Swaps in an antibody against a GNAT-domain protein

The target is an acetyltransferase (GNAT) domain-containing protein from Prosthecobacter debontii.

Target sequence: MEALECLLEYGFDTLGLHRVIAITSDQNHAAASLFRRLGFRQEAHHIEHRWYKSSWESEFVFALLKREWELRSQKEA

The binder is an antibody Fv with a heavy and a light chain, each numbered sequentially from its first residue.

Starting binder: VH: QVQLQESGPGLVKPSETLSLTCTVSGGSVGDYDWSWIRQPPGKGLEWIGYILGNVLTSYNPSLKSRVTISVDTAKNQFSLNLNSVTAADTAVYYCARENYREIEGGYFAFVLDVWGQGTPVTVSS VL: DIVMTQSPLSLPVTPGEPASMSCRSSQSLRIRGGYSSLDWYLQKPGQSPQLLIYLASERFSGVSDRFSGSGSGTNFTLKISRVEAEDVGVYYCMQGDLKSQTFGPGTKVDIK

Structure prediction before any mutation:
Amino acid sequence: MEALECLLEYGFDTLGLHRVIAITSDQNHAAASLFRRLGFRQEAHHIEHRWYKSSWESEFVFALLKREWELRSQKEA
Amino acid sequence: QVQLQESGPGLVKPSETLSLTCTVSGGSVGDYDWSWIRQPPGKGLEWIGYILGNVLTSYNPSLKSRVTISVDTAKNQFSLNLNSVTAADTAVYYCARENYREIEGGYFAFVLDVWGQGTPVTVSS
Amino acid sequence: DIVMTQSPLSLPVTPGEPASMSCRSSQSLRIRGGYSSLDWYLQKPGQSPQLLIYLASERFSGVSDRFSGSGSGTNFTLKISRVEAEDVGVYYCMQGDLKSQTFGPGTKVDIK
């Protein structure tokens, strides 16, 4: 969690990115849970989108906008 | 339906390690997040910590130096270790599932929606 | 660290009458989308806690519509429109932070 928070801080605050996305297998519960808890919105669920290791894999697409990141960072009171 | 059952010794000596296990049935331990909560006699609930799948943990700052939560996927269980116990650690210990709810706009809320029955632990000489 | 307080700590009630209890946090619990990360749990005598309300006002599945939650930021209220004997127990509010969770001290609801 701390390493990903550092990457987000670098991307938004230092690089000035507008938007960050994260794509993960819908079977990767831990990754999906982490993005949900970090405040990412789920923007898509791509059913059987990717052929991987002899099967079709579905994926979640998560996104976080700079303004959403800034609101999260400012919640001190 | 997911069901949770705590197990472990009911009596632990001071300075030793309290070890509890939560057995998950009706679901896979790898599909959810898991929490431990305790309740000292006659007192309120105290969150101990959670584990995200089998990867990341977060612990109550007052307990963090003594607490470890882990998952055993082969046994479909998750566990609590609390080191160096004292009488203040006497409590009923609950395991719980932490699940998410989708809300409008694609955001999520997190809730403790399934609880074990609780297991009493006494720390005594 | 977020401190949660509840009042009253003891709430005697009469069946058929409304009841109300409060929860306060030392810091704002507002999150994205205008929600507040405040949940309510009921622990009936001899039982494990059960979820009633999440996000301050959202009733969990299977929970009677006699229960309603309101409030935002640092002040929250749980109301029971008509108390029943089965509502006896201790009501806990809880803040659901991404990094930690904190329960309030509880409001004990008993029949007068």
């Amino acid at each position: 969690m701390e390493a990903l928070e550092c990457l987000l801080e670098y991307g938004f605050d230092t690089l000035g990115l507008h938007r960050v996305i994260a794509i993960t297998s819908d079977q990767n519960h831990a990754a999906a849970s982490l993005f949900r808890r970090l405040g990412f919105r789920q923007e898509a669920h791509h059913i059987e989108h990717r052929w991987y290791k002899s099967s079709w894999e579905s994926e979640f697409v998560f996104a976080l906008l700079k303004r959403e990141w800034e609101l999260r960072s400012q919640k001190e009171a | 339906q997911v069901q949770l059952q705590e197990s472990g010794p009911g009596l632990v000596k001071p300075s030793e390690t309290l070890s509890l296990t939560c057995t998950v049935s009706g679901g896979s331990v790898g599909d959810y997040d898991w929490s431990w909560i305790r309740q000292p006699p006659g007192k309120g609930l105290e969150w101990i910590g959670y584990i995200l799948g089998n990867v990341l943990t977060s612990y109550n700052p007052s307990l963090k130096s003594r607490v470890t939560i882990s998952v055993d996927t082969a046994k479909n269980q998750f566990s609590l270790n609390l080191n160096s116990v004292t009488a203040a650690d006497t409590a009923v210990y609950y395991c719980a599932r932490e699940n998410y709810r989708e809300i409008e706009g694609g955001y999520f809320a997190f809730v403790l929606d399934v609880w074990g029955q609780g297991t009493p632990v006494t720390v005594s000489s | 660290d977020i401190v949660m307080t509840q009042s009253p700590l003891s709430l005697p009630v009469t069946p058929g009458e409304p009841a109300s209890m409060s929860c306060r946090s030392s810091q704002s619990l507002r999150i994205r989308g205008g929600y507040s990360s405040l949940d309510w749990y009921l622990q009936k005598p001899g039982q494990s806690p059960q979820l009633l309300i999440y996000l301050a006002s959202e009733r969990f599945s299977g929970v009677s519509d006699r229960f309603s939650g309101s409030g935002s930021g640092t002040n929250f209220t749980l109301k029971i429109s008509r108390v029943e004997a089965e509502d006896v127990g201790v009501y806990y509010c809880m803040q659901g932070d991404l990094k930690s969770q904190t329960f309030g001290p509880g409001t004990k609801v008993d029949i007068k």

Every structure and outcome below is computed, not measured, so real experiments could show different effects on binding.

Trial 1 makes two swaps in the heavy chain: G to S at position 30, in the first CDR loop, and F to I at position 108, in the third. G30 only grazes the target's H29, while F108 lies against the target's R36, Q42 and F62. Against the target, the double variant is predicted to perform worse than the parent sequence, meaning the best design so far, which stays in place. The model cannot place the new complex with confidence, so there are no new contacts to read. A likely reason is the loss of the aromatic ring at 108, but the two swaps are not separated here.

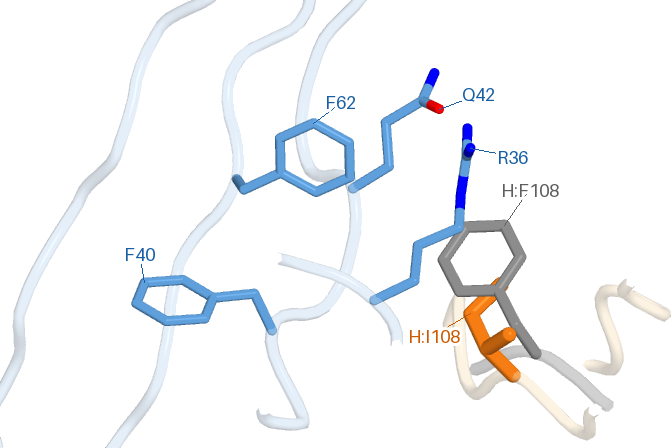
Heavy F to I at position 108, with target residues R36, F40, Q42 and F62; the old side chain is gray, the new one orange and the target blue. Each close-up shows one of several predicted models, with close polar atoms joined by dashes; only those that persist from model to model count as bonds in the text.

Trial 2 swaps light R to E at position 30, in the first light CDR loop. The backbone of R30 hydrogen-bonds to the target's K75. Our model estimates that R to E does not change binding, and the parent sequence is kept. E30 now makes only slight contact with K75, and light K99 elsewhere loses its salt bridge with the target's E5. The old bond came from the backbone, which may be why even a reversal of side-chain charge costs little.

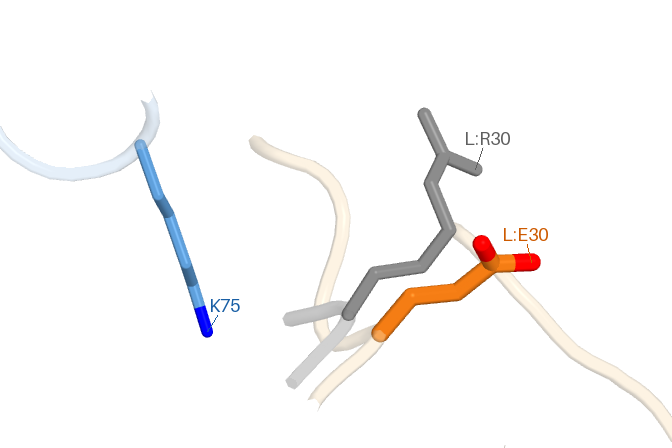
Light R to E at position 30, with target residue K75.

Trial 3 makes two swaps in the third heavy CDR loop: Y to R at position 100 and Y to N at position 107. Y100 rests on the target's R36. Y107 lies against the target's R41 and hydrogen-bonds to its E68. Binding of the target after this pair is predicted to deteriorate by a large margin, and the parent sequence stays. The predicted complex is too uncertain to show where either new residue goes. R100 would bring a positive charge towards the target's own arginine, a plausible source of repulsion, though N107 may share the blame.

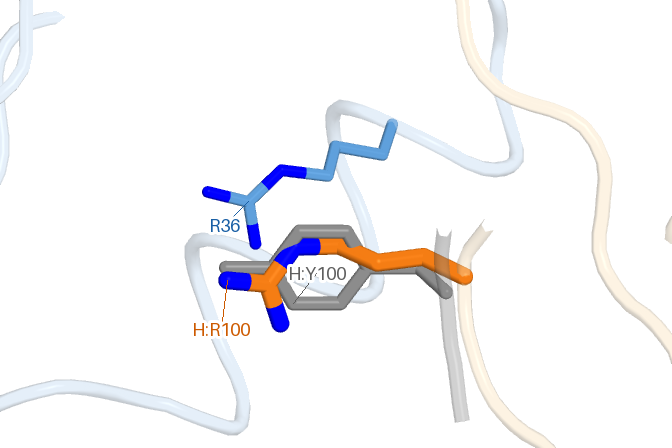
Heavy Y to R at position 100, with target residue R36.

Trial 4 swaps heavy D to T at position 31, in the first CDR loop, where the backbone of D31 hydrogen-bonds to the target's H29. Against the target, the D to T variant is predicted to perform on par with the parent sequence, which is retained. T31 still lies against H29. The negative charge of D31 is probably not essential, since a small neutral side chain keeps the same neighbor.

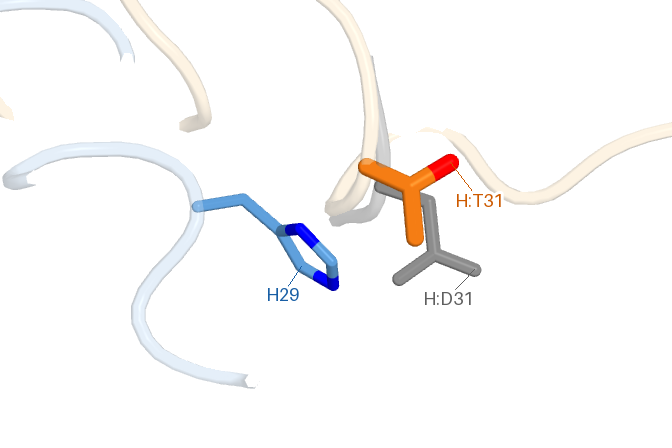
Heavy D to T at position 31, with target residue H29.

Trial 5 returns to heavy position 108, this time with F to L alone. In the parent sequence F108 covers the target's R36, Q42 and F62. Our model estimates that F to L diminishes binding, so the parent sequence remains. Again the model gives no trustworthy placement for the new side chain. Leucine, like the isoleucine of trial 1, is greasy but not aromatic, which suggests that this spot needs a flat ring and not just any hydrophobic group.

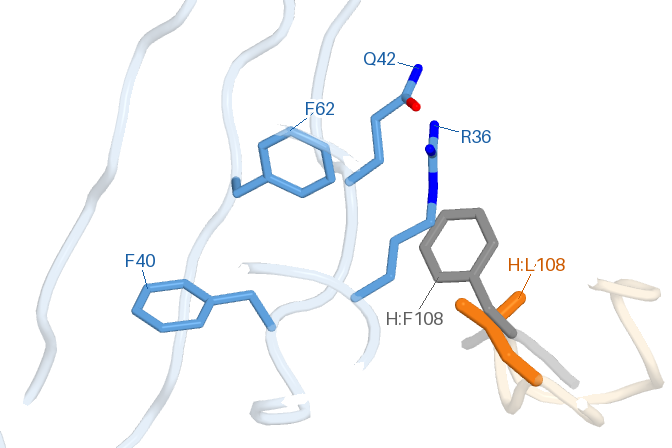
Heavy F to L at position 108, with target residues R36, F40, Q42 and F62.

Trial 6 makes two swaps in the second heavy CDR loop: G to Y at position 53 and L to Y at position 56. G53 only brushes the target's H29, and L56 sits against the target's L34. Binding after this pair is predicted to remain comparable, and the parent sequence is kept. Y53 now rests on A30, Y56 moves its contact from L34 to M1, and heavy L52 gains contact with S33. The likely reading is an exchange of one set of modest contacts for another, with no clear profit from the added aromatic surface.

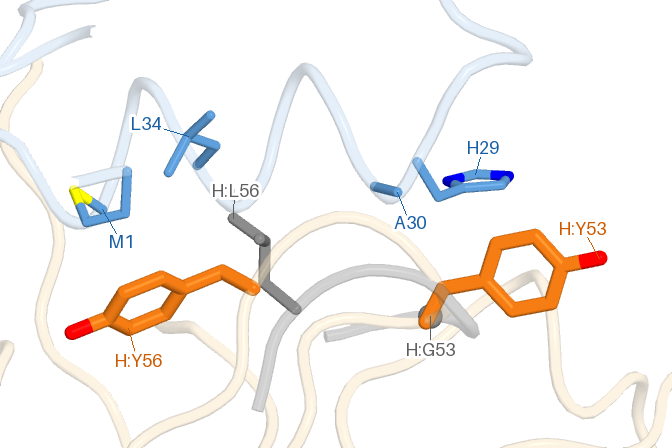
Heavy G to Y at position 53 and L to Y at position 56, with target residues M1, H29, A30 and L34.

Trial 7 revisits the third heavy CDR loop with Y to H at position 100 and Y to L at position 107. As before, Y100 rests on the target's R36, while Y107 lies on R41 and hydrogen-bonds to E68. Against the target, this double variant is predicted to perform on par with the parent sequence, which stays. H100 keeps the contact with R36, whereas L107 hardly meets R41 and has lost the bond to E68. Light R32 gains a hydrogen bond to the backbone of the target's G39. Histidine is still aromatic, which may explain why it can stand in for tyrosine at 100.

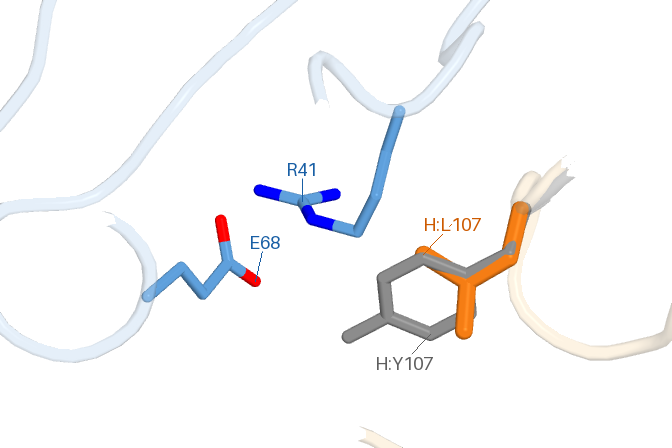
Heavy Y to L at position 107, with target residues R41 and E68.

Trial 8 pairs heavy G to Y at position 106, in the third CDR loop, with light R to H at position 32, in the first. G106 shares a backbone-to-backbone hydrogen bond with the target's Q42. The side chain of R32 hydrogen-bonds to the backbone of E68 and lies against E68 and R72, although R72 carries the same positive charge. Our model estimates that this pair does not change binding, and the parent sequence is kept. Y106 gives up the bond to Q42 and rests on R41 instead, while H32 has only light contact with G39, L71 and R72. Easing the clash of like charges at R72 may offset the lost bonds.

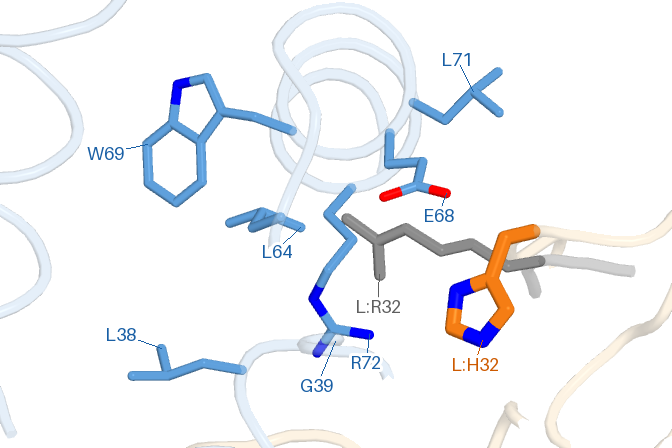
Light R to H at position 32, with target residues L38, G39, L64, E68, W69, L71 and R72.

Trial 9 makes two swaps in the third heavy CDR loop: Y to L at position 100 and G to Y at position 105. Y100 rests on the target's R36, and G105 is only just in reach of R41. Binding after this pair is predicted to deteriorate, so the parent sequence stays. No reliable arrangement emerges for either new residue. L100 lacks the aromatic ring that both tyrosine and histidine bring to R36, which may matter, but the bulk of Y105 could be equally at fault.

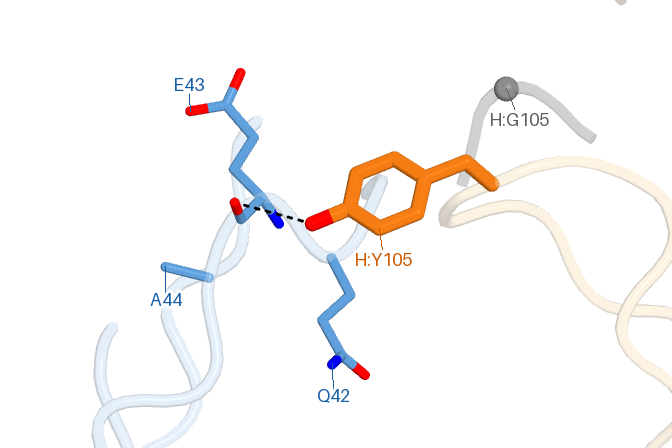
Heavy G to Y at position 105, with target residues Q42, E43 and A44.

Trial 10 combines heavy Y to L at position 32, in the first CDR loop, with the same G to Y at position 105. The backbone of Y32 hydrogen-bonds to the target's H29, and G105 touches R41 only lightly. Against the target, this double variant is predicted to perform worse than the parent sequence, which is retained. The placement is again unreliable, and the contacts do not explain the result. Y105 is present in both this trial and the previous one, so it falls under suspicion, but neither trial tests it alone.

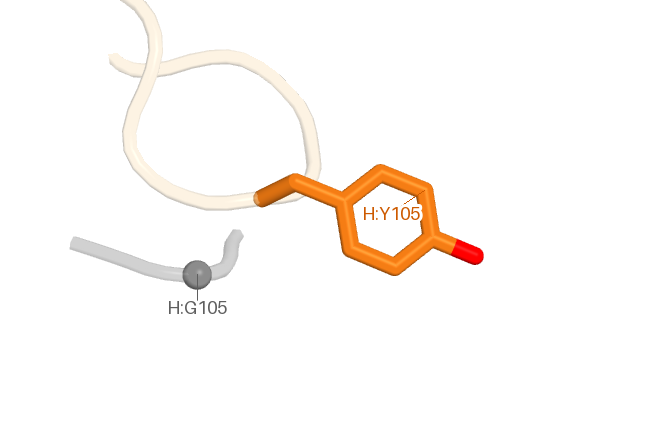
Heavy G to Y at position 105, with no target residue close enough to be drawn.

Trial 11 swaps heavy F to Y at position 110, late in the third CDR loop. F110 lies against the target's R36 and R37. Our model estimates that F to Y boosts binding, and the variant becomes the new parent sequence. Y110 keeps both arginine contacts, adds S33, and hydrogen-bonds to S33 and R36. Light L98 also gains contact with L34, while heavy E98 no longer lies against R37. The swap adds a single hydroxyl to the same ring, so the new polar bonds are the likely cause.

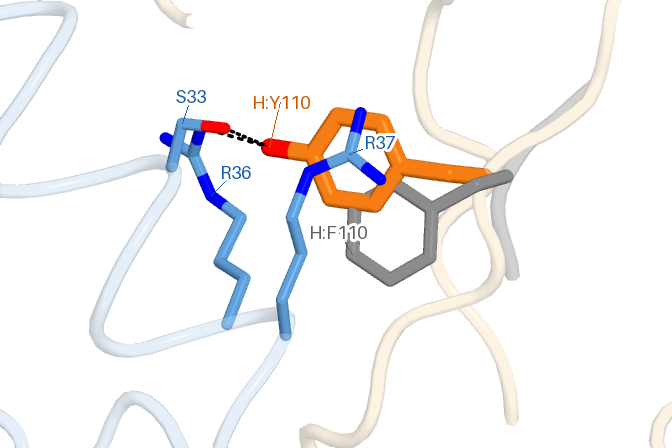
Heavy F to Y at position 110, with target residues S33, R36 and R37.

Trial 12 makes two swaps in the first light CDR loop: I to N at position 31 and R to S at position 32. I31 has no lasting contact with the target, and R32 presses against the target's R72 despite the like charge. Binding after this pair is predicted to improve, and the double variant becomes the parent sequence. N31 lightly touches L71 and R72. S32 hydrogen-bonds to the backbone of G39 and lies against G39 and E68. Removing a positive charge beside R72 probably helps, though the share due to N31 is unknown.

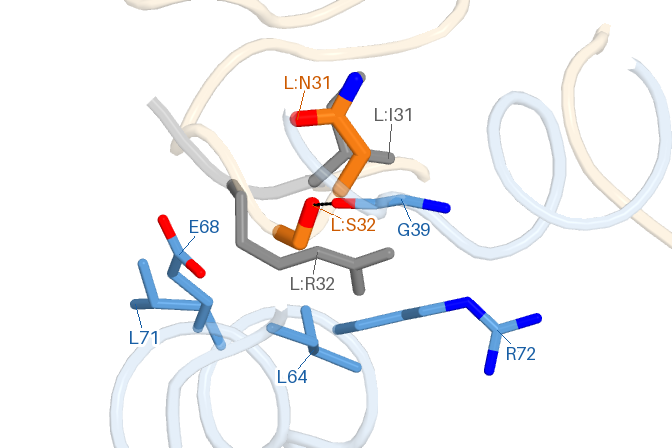
Light I to N at position 31 and R to S at position 32, with target residues G39, L64, E68, L71 and R72; the old binder is laid onto the new pose.

Trial 13 swaps heavy G to S at position 30 by itself. G30 only skims the target's H29. Against the target, the G to S variant is predicted to perform on par with the parent sequence, which is kept. S30 has the same slight contact with H29, so there is little reason to expect a change. This also makes F to I at position 108 the likelier culprit in trial 1, although the parent sequence has changed since then.

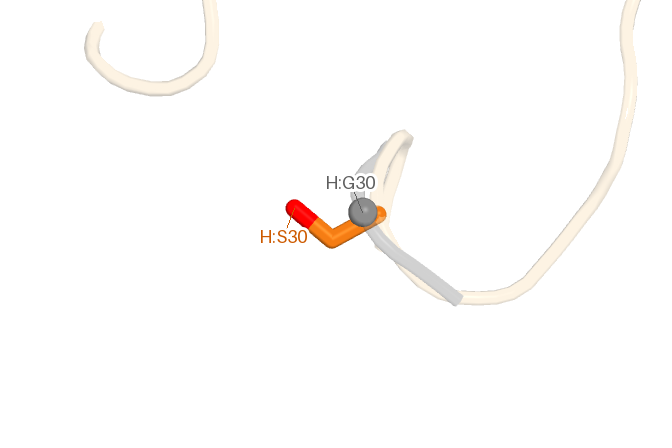
Heavy G to S at position 30, with no target residue close enough to be drawn.

Trial 14 makes two swaps in the first light CDR loop: S to H at position 28 and R to V at position 30. S28 barely meets the target's E76, and R30 barely meets L71 and R72. Our model estimates that this pair boosts binding, and it is carried forward as the new parent sequence. H28 forms a backbone-to-backbone hydrogen bond with K75 and lies on A77, and light Q27 now rests on K75. V30 has the same faint contacts as R30. The gains gather around position 28, but V30 also removes a positive charge near R72, so the credit stays shared.

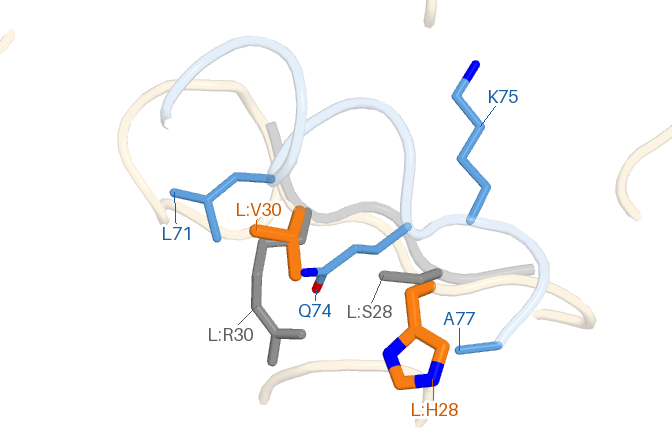
Light S to H at position 28 and R to V at position 30, with target residues L71, Q74, K75 and A77.

Trial 15 pairs heavy Y to P at position 107, in the third CDR loop, with light L to M at position 98, in the third light loop. Y107 lies against the target's R41 and E68 and hydrogen-bonds to E68. L98 nestles among M1, E5, L34, R37 and L38. Binding after this pair is predicted to deteriorate by a large margin, and the parent sequence stays. P107 has no lasting contact, and M98 keeps R37 but otherwise reaches only R72. Heavy L52 and L56 gain L34, but G106 loses its bond to Q42, F108 its contact with Q42, and Y110 its bond to S33. Proline's rigidity may disturb the whole loop, though M98 is not cleared.

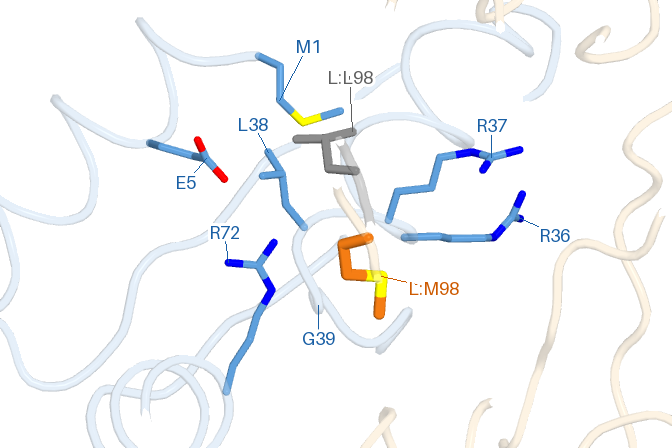
Light L to M at position 98, with target residues M1, E5, R36, R37, L38, G39 and R72.

Trial 16 combines heavy D to R at position 31 with light L to I at position 98. D31 hydrogen-bonds to the target's H29, and L98 sits among M1, E5, L34, R37 and L38. Against the target, this double variant is predicted to perform on par with the parent sequence, which is retained. R31 lies against H29, I98 keeps M1, R37 and L38, and heavy L52 gains L34. Isoleucine is close to leucine in size and greasiness, which probably lets it fill the same place.

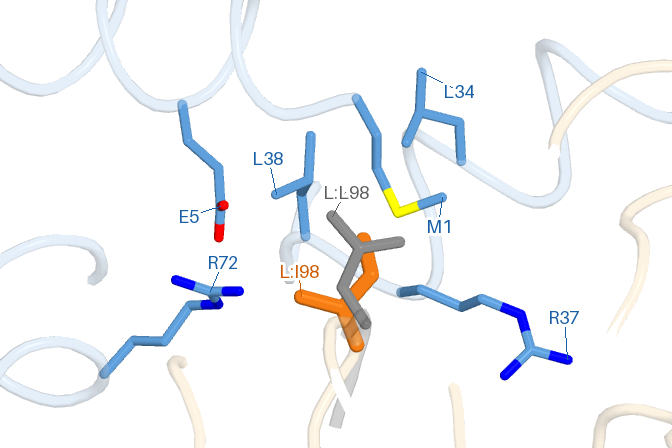
Light L to I at position 98, with target residues M1, E5, L34, R37, L38 and R72.

Trial 17 pairs heavy Y to F at position 110 with light H to S at position 28. Y110 hydrogen-bonds to the target's S33 and R36 and lies against S33, R36 and R37. H28 shares a backbone-to-backbone bond with K75 and rests on A77. Our model estimates that this pair diminishes binding, so the parent sequence stays. F110 keeps only R36 and R37, and S28 keeps a backbone bond to K75 but loses A77. Heavy L56 gains L34 and F108 gains F62, without making up the difference. Losing the hydroxyl at 110 fits the gain seen in trial 11, but S28 may contribute too.

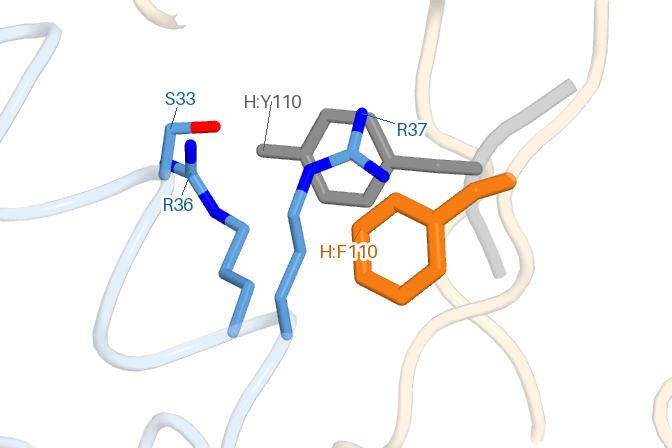
Heavy Y to F at position 110, with target residues S33, R36 and R37.

Trial 18 swaps heavy D to R at position 31 alone. D31 hydrogen-bonds to the target's H29. Binding after D to R is predicted to remain comparable, and the parent sequence is kept. R31 gives up the hydrogen bond but still lies against H29. Threonine was tolerated here as well, so side-chain charge probably matters little at this position.

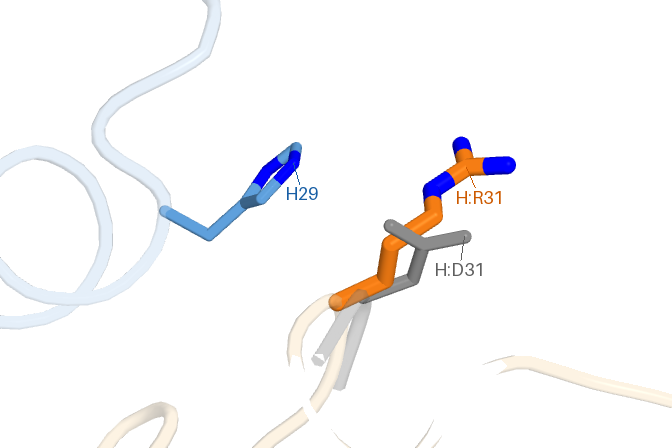
Heavy D to R at position 31, with target residue H29.

The overall best is therefore the parent sequence set in trial 14. It carries heavy Y110 and light H28, V30, N31 and S32, and it is predicted to bind far better than the starting binder, with moderate confidence in the modelled interface.

Final binder: VH: QVQLQESGPGLVKPSETLSLTCTVSGGSVGDYDWSWIRQPPGKGLEWIGYILGNVLTSYNPSLKSRVTISVDTAKNQFSLNLNSVTAADTAVYYCARENYREIEGGYFAYVLDVWGQGTPVTVSS VL: DIVMTQSPLSLPVTPGEPASMSCRSSQHLVNSGGYSSLDWYLQKPGQSPQLLIYLASERFSGVSDRFSGSGSGTNFTLKISRVEAEDVGVYYCMQGDLKSQTFGPGTKVDIK

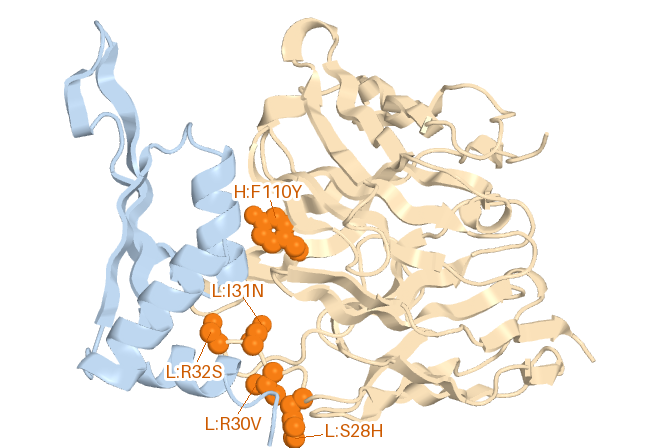
The whole final complex, with the target in pale blue, the binder in pale orange and the side chains that differ from the start as orange spheres.

What does this target want from a binder? Its helix residues R36 and R37 sit at the center, and the predictions favor aromatic side chains from the third heavy loop against them. Position 108 wants phenylalanine, since leucine alone and isoleucine in a pair both fare worse. Position 110 wants tyrosine, whose ring and hydroxyl both find partners. Position 100 appears to want an aromatic residue: histidine is tolerated, while arginine and leucine appear only in losing pairs. Heavy D33 and E98 offer negative charge to R37, though neither is tested.

On the light chain, position 32 favors a small polar residue over a positive one near R72, and histidine at 28 seems to help at the target's tail, around K75 and A77. Both lessons come from paired swaps. Position 98 suits a branched greasy side chain, leucine or isoleucine.

Heavy positions 30 and 31 are forgiving. The predictions advise against added positive charge facing the target's arginines and, less certainly, against proline at heavy 107 and tyrosine at heavy 105.